# Fitting a minibinder to a Crp/Fnr regulator

A tryptophan sits on a helix of the target, a Crp/Fnr family transcriptional regulator from Collinsella, with loops nearby. Nothing here comes from an assay: structures and effects on binding are all computed predictions.

Target sequence: MSLDPNFFCQYAPCDNQNLLAELVAMASIQQFQKREIILEMGTQQKWFYLLKQGVACSYSLQSDGSEITDCIMAEPGMPVMPSPEFDIPSPTYIEALTDCTLVLLKISDVQNKAQYNPGLATLINRYLSRAWHDHYKTESALRLLPARDRYKWFLEEYPGVIDRVPHSRISSFLGMSPITLSRVRANI

Starting binder: MDEKKEAAKEIIIIQILWMLLFIFRYRRRLRNAKQSGNNEDIKEILKEFKKYLKRFKKKFKKYYKALS

Here is the predicted structure of the unmutated complex.
Amino acid sequence: MSLDPNFFCQYAPCDNQNLLAELVAMASIQQFQKREIILEMGTQQKWFYLLKQGVACSYSLQSDGSEITDCIMAEPGMPVMPSPEFDIPSPTYIEALTDCTLVLLKISDVQNKAQYNPGLATLINRYLSRAWHDHYKTESALRLLPARDRYKWFLEEYPGVIDRVPHSRISSFLGMSPITLSRVRANI
Amino acid sequence: MDEKKEAAKEIIIIQILWMLLFIFRYRRRLRNAKQSGNNEDIKEILKEFKKYLKRFKKKFKKYYKALS
Repeated sequence: MSLDPNFFCQYAPCDNQNLLAELVAMASIQQFQKREIILEMGTQQKWFYLLKQGVACSYSLQSDGSEITDCIMAEPGMPVMPSPEFDIPSPTYIEALTDCTLVLLKISDVQNKAQYNPGLATLINRYLSRAWHDHYKTESALRLLPARDRYKWFLEEYPGVIDRVPHSRISSFLGMSPITLSRVRANI
Repeated sequence: MDEKKEAAKEIIIIQILWMLLFIFRYRRRLRNAKQSGNNEDIKEILKEFKKYLKRFKKKFKKYYKALS
């Protein structure tokens, strides 16, 4: 159970080696199997989850039981979180789409440390800023691109993911039917 | 000291920007529910959105408090 301190500067830059070592000391590692629910909608959020390995998604349910995928998380080091709000019950489910290894930091411990540690506050800021930019790109693609171009954008932004996760998750994430996704994939 | 205060304010600002961005998610969900004709989903999405706007206003007030 060893965690490279540089794990925490993978998604956003940090060169404060003391801070990185302190984060390693605070962290635990947990394995999740494919299809396992990492975080259930409506439950209290206790952990910052960071992706070490695998692919996860965030989704909500409609009244007919259908699942609407809001986010696919596939980049090592990135947050696996349902919302920028850490102090509310989770608004979505978080599910492992492959076997996943996550790094866990207790939200209360991180928030307490950030009050006295400007370096941690800055690092949180960089994580949030990068995550915001990634979500902005996704929302822009969904609003501005036709289905074929959304698919091409997905291949560029999520390298290697298309063959690792269920077709229905990708079609839901891209805002198109599974049939439309199949047609677009066949013509590329 | 100024660095700590600046970083804390920036966290709140970024959270506010995220919340503004997520309004587009509510618009998308609402459009989908309208297309399917599911009035129950429409009502639930609007209730969630109203609660979301209240939390957004609270977060914005918190930002003002952090300026002092």

The binder lays its first helix along that target helix, past the tryptophan, W132. Each step makes one substitution in the incumbent, the best binder so far, which stays unless a replacement is stated.

## Around the target's tryptophan

Binder F22 rests against target P84 and H135. After F22L, does binding go down?

Prediction: No, it stays about level. Leucine keeps only P84, so the ring seems dispensable.

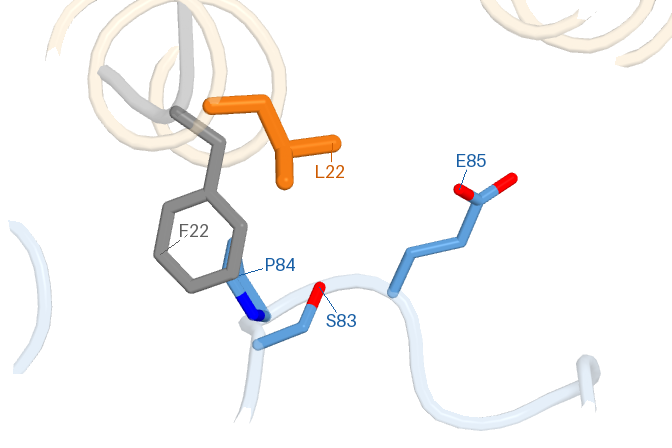
F22L near target S83, P84 and E85, with the old binder overlaid on the new pose; close-ups show old side chains gray, new ones orange and target residues blue. Each close-up shows one of several predicted models, with close polar atoms joined by dashes; the text counts only contacts that most of the models share.

Binder L17 makes a backbone hydrogen bond to target W132. Should L17K be avoided?

Prediction: No, it boosts binding greatly and becomes the incumbent. Lysine keeps the bond and adds packing against W132, as does binder I14 in the shifted pose. Lysine's flexible stem probably suits the ring's face while leaving its charge exposed.

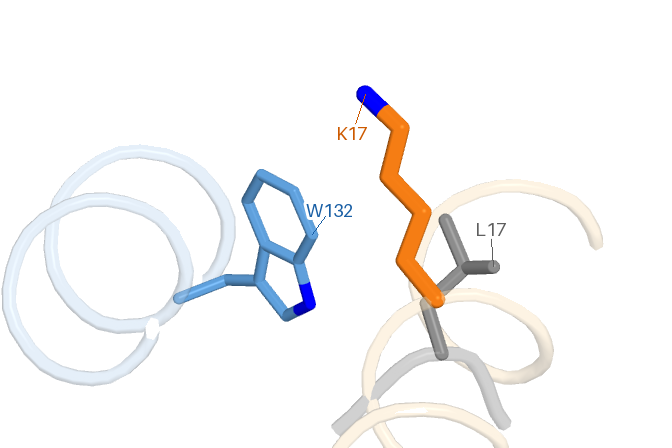
L17K beside target W132.

Binder F24 grazes target R143. Which binds more tightly, the F24P variant or the incumbent?

Prediction: The incumbent. Proline makes no lasting contact and, lacking a backbone NH, probably disturbs the helix.

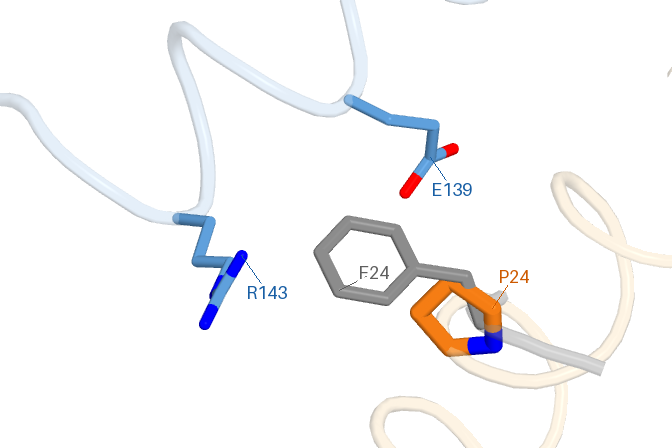
F24P near target E139 and R143.

Binder E10 only brushes target N125. Does E10S weaken binding?

Prediction: No, it holds about steady. Serine brushes N125 too, so little seems at stake.

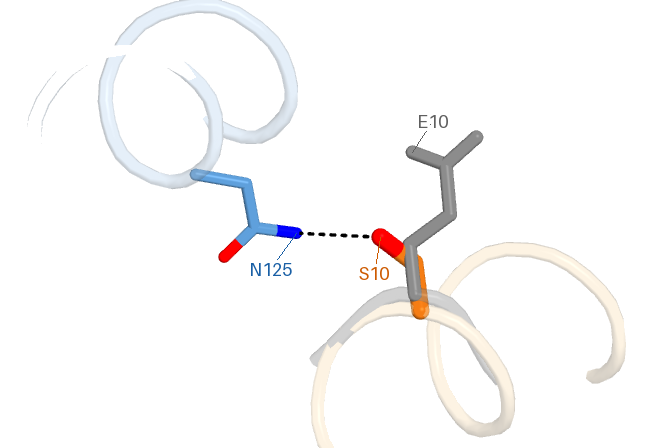
E10S beside target N125.

Binder L21 nestles among target W132, H135, Y136 and E139. Is L21A one to avoid?

Prediction: Yes, binding drops sharply. The pose moves, and alanine reaches only H135, through packing and a backbone hydrogen bond. A methyl group is probably too small for this aromatic hollow.

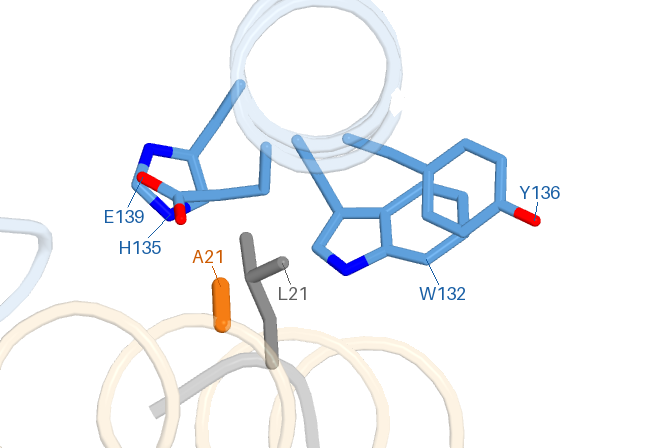
L21A among target W132, H135, Y136 and E139.

## The target's loops and the helix beside them

N38, in the binder's loop, hydrogen-bonds to target S63. Compare the N38K variant with the incumbent: which holds more tightly?

Prediction: Neither; they look equivalent. Lysine forms a salt bridge with target D64 instead, apparently an even trade.

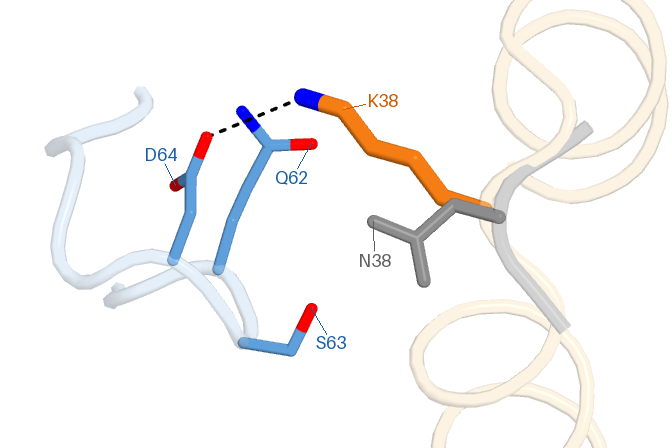
N38K near target Q62, S63 and D64.

Binder W18 packs against target P84, A131, W132 and H135 and hydrogen-bonds to the backbone of L128. After W18K, does binding fall?

Prediction: Yes, it falls. Lysine touches just P84 and L128, the pose shifts, and binder I14 and K17 lose interactions with W132. A slim, charged chain probably cannot fill the space of a broad indole ring.

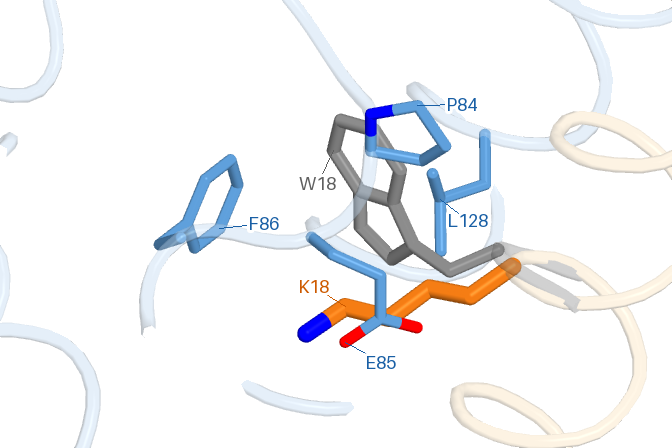
W18K near target P84, E85, F86 and L128, with the old binder overlaid on the new pose.

Binder K17 lies against target W132, with a backbone hydrogen bond to it. Should K17I be avoided?

Prediction: Yes, binding drops steeply. Isoleucine meets target L128 instead, and the binder repositions. Since leucine also trails lysine, an unbranched, charge-tipped chain may fit here better than a branched hydrophobic one.

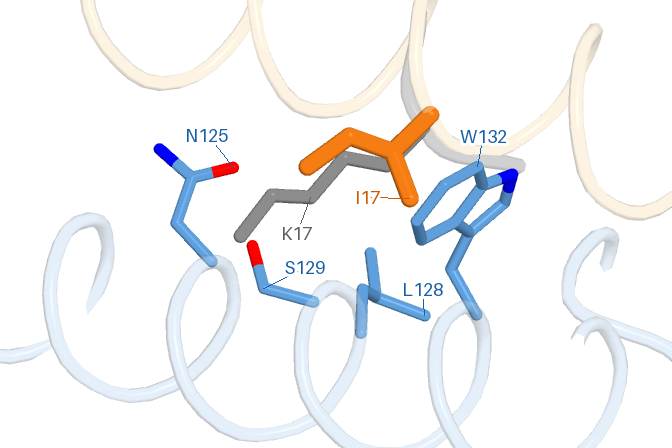
K17I near target N125, L128, S129 and W132, with the old binder overlaid on the new pose.

## Along the binder's first helix

Binder K4 has no stable target contact in the incumbent. Which binds more tightly, the K4L variant or the incumbent?

Prediction: The K4L variant, which becomes the incumbent. Leucine packs against target Q115, Y116 and P118, while binder A7 and E10 gain hydrogen bonds to target N125. A nonpolar side chain probably settles this end of the helix onto the tyrosine and proline.

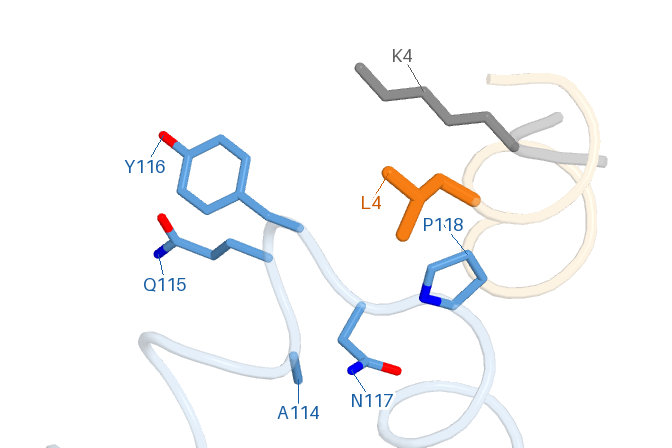
K4L beside target A114 through P118.

Binder R28 packs against target E139 and L142, forming a salt bridge with E139. Does R28L lower binding?

Prediction: Yes, it goes down. Leucine hardly reaches E139. Binder F24 picks up contacts nearby, but these apparently cannot replace arginine's reach and charge.

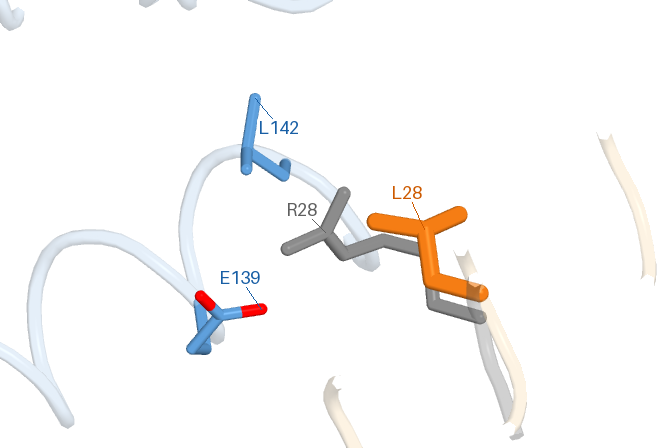
R28L near target E139 and L142.

Binder F22 now touches only target P84. Should F22Y be avoided?

Prediction: Not necessarily; it is neutral. Tyrosine also rests on P84, which seems content with any of the three sizeable side chains tried.

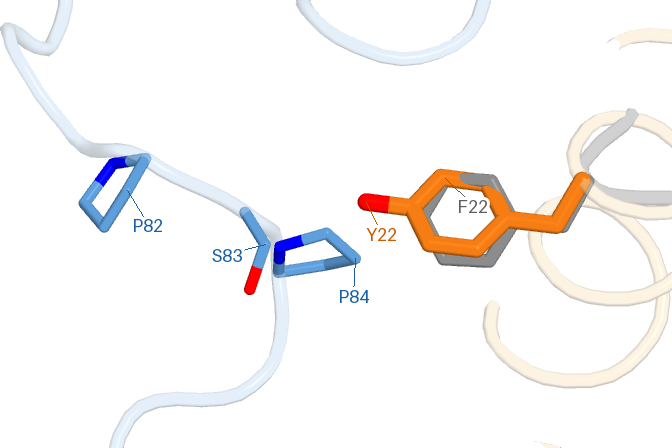
F22Y near target P82, S83 and P84.

Binder Q15 has no persistent target contact in the incumbent. Between the Q15L variant and the incumbent, which binds better?

Prediction: The incumbent, by far. Leucine finds no partner either, yet the pose shifts and binder L4 loses target Q115 and P118. Contacts at position 15 do not explain this.

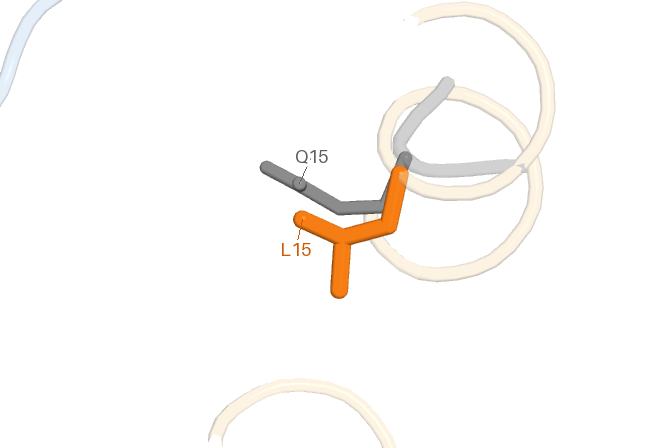
Q15L, with the old binder overlaid on the new pose and no target residue near enough to draw.

Binder R25 hydrogen-bonds to target H135 and both packs and forms a salt bridge with E139. After R25K, does binding decline?

Prediction: No, it stays about level. Lysine keeps the H135 bond, packs against both residues and pairs with target D70 instead. Either long, positive side chain seems to serve.

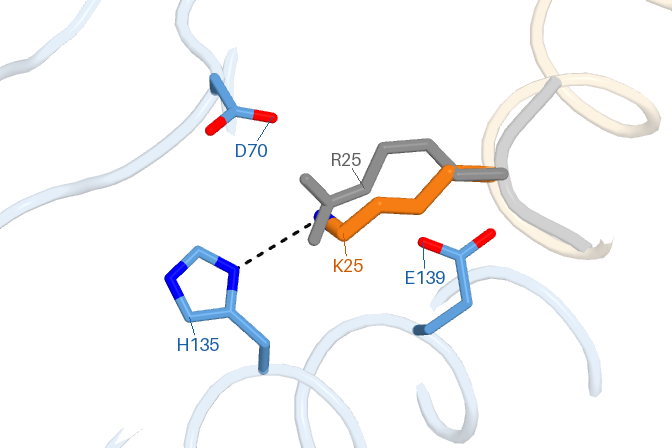
R25K among target D70, H135 and E139.

Binder E3 leans on target P118. Is E3R best avoided?

Prediction: Not necessarily; binding is much the same. Arginine leans there too, suggesting that the contact depends little on charge.

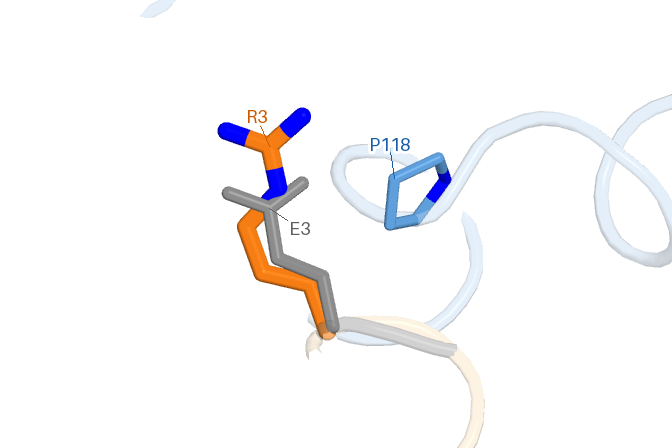
E3R beside target P118.

Binder I14 packs against target N125 and L128. Compare the I14E variant with the incumbent: which binds more tightly?

Prediction: The incumbent does. Glutamate touches target S129 instead, and binder L4 and E10 lose contacts. A carboxylate is probably a poor partner for the nonpolar L128.

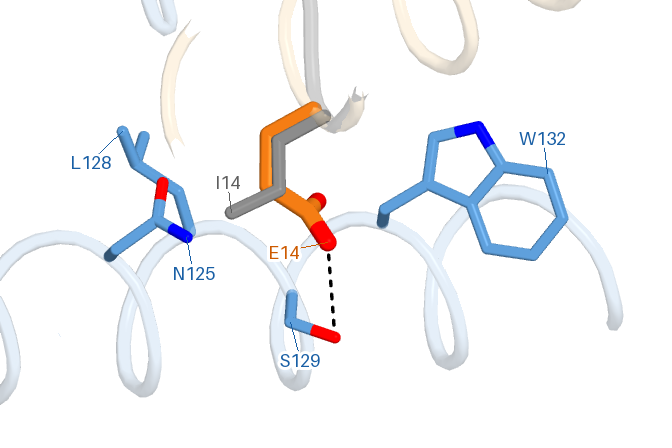
I14E near target N125, L128, S129 and W132.

## The target's aromatic cluster and its rim

Binder L21 still sits among target W132, H135, Y136 and E139. Does L21S reduce binding?

Prediction: Yes, greatly. Serine offers only a hydrogen bond to H135. As with alanine, the likely cause is lost nonpolar bulk.

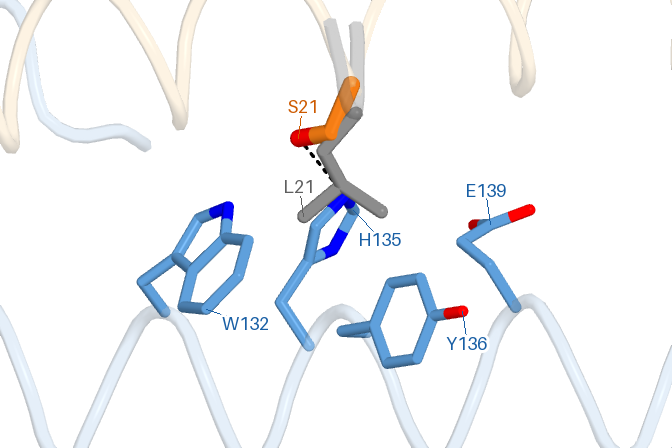
L21S among target W132, H135, Y136 and E139.

Binder R31 makes no regular contact with the target. Should R31H be avoided?

Prediction: Not necessarily; it is neutral. Histidine makes none either, so the position appears peripheral.

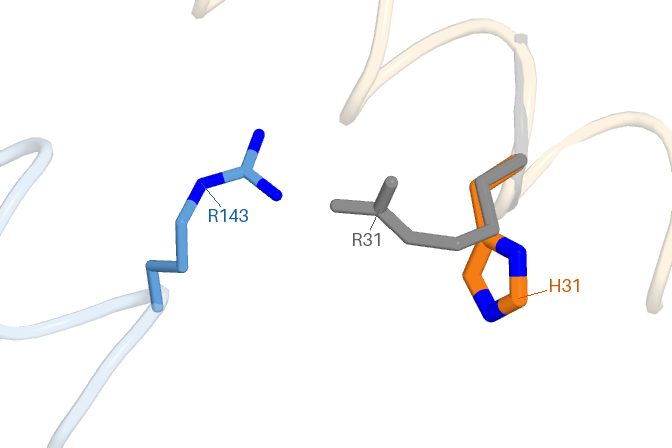
R31H near target R143.

Binder K17 retains its packing and backbone hydrogen bond with target W132. Which binds more tightly, the K17P variant or the incumbent?

Prediction: The incumbent, by a wide margin. Proline keeps both interactions, so they do not explain the gap. It may distort the helix, as binder L4 loses target Y116 and I14 loses target N125.

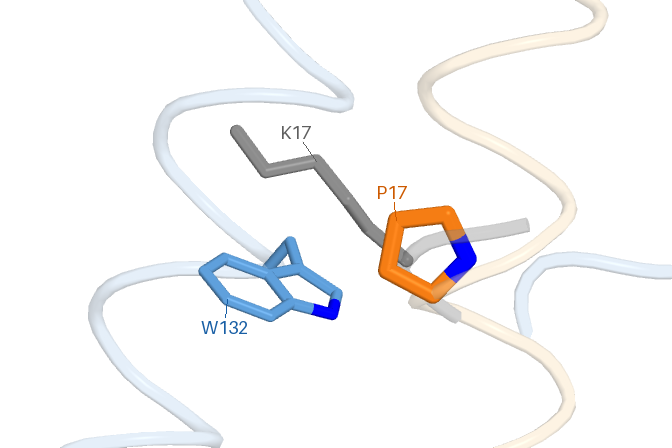
K17P beside target W132.

## What the target wants

The best design carries L17K and K4L. It is predicted to bind far better than the start, with a confidently modelled interface.

Final binder: MDELKEAAKEIIIIQIKWMLLFIFRYRRRLRNAKQSGNNEDIKEILKEFKKYLKRFKKKFKKYYKALS

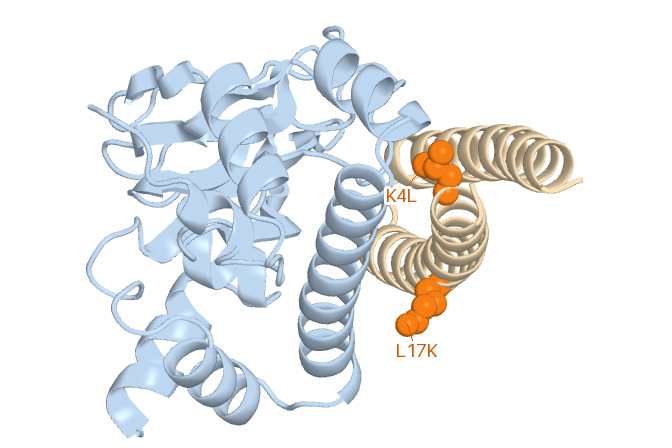
The final complex, with the target pale blue, the binder pale orange and side chains that differ from the start as orange spheres.

The predictions favor an unbroken helix with large nonpolar side chains at its center: binder I14 against target L128, W18 between target P84 and W132, and L21 among the target's aromatic rings. Beside them, lysine at binder position 17 suits target W132 better than leucine, isoleucine or proline.

Near the helix's start, they favor leucine at position 4, against target Y116 and P118. Farther along, they favor long, positive side chains at 25 and 28, facing target E139 and D70. Binder positions 3, 10, 22, 31 and 38 tolerate the substitutions tried.

The predictions argue against shrinking position 21, placing charge at 14 or 18, putting proline at 17 or 24, and using leucine at 28 or, for unclear reasons, at 15.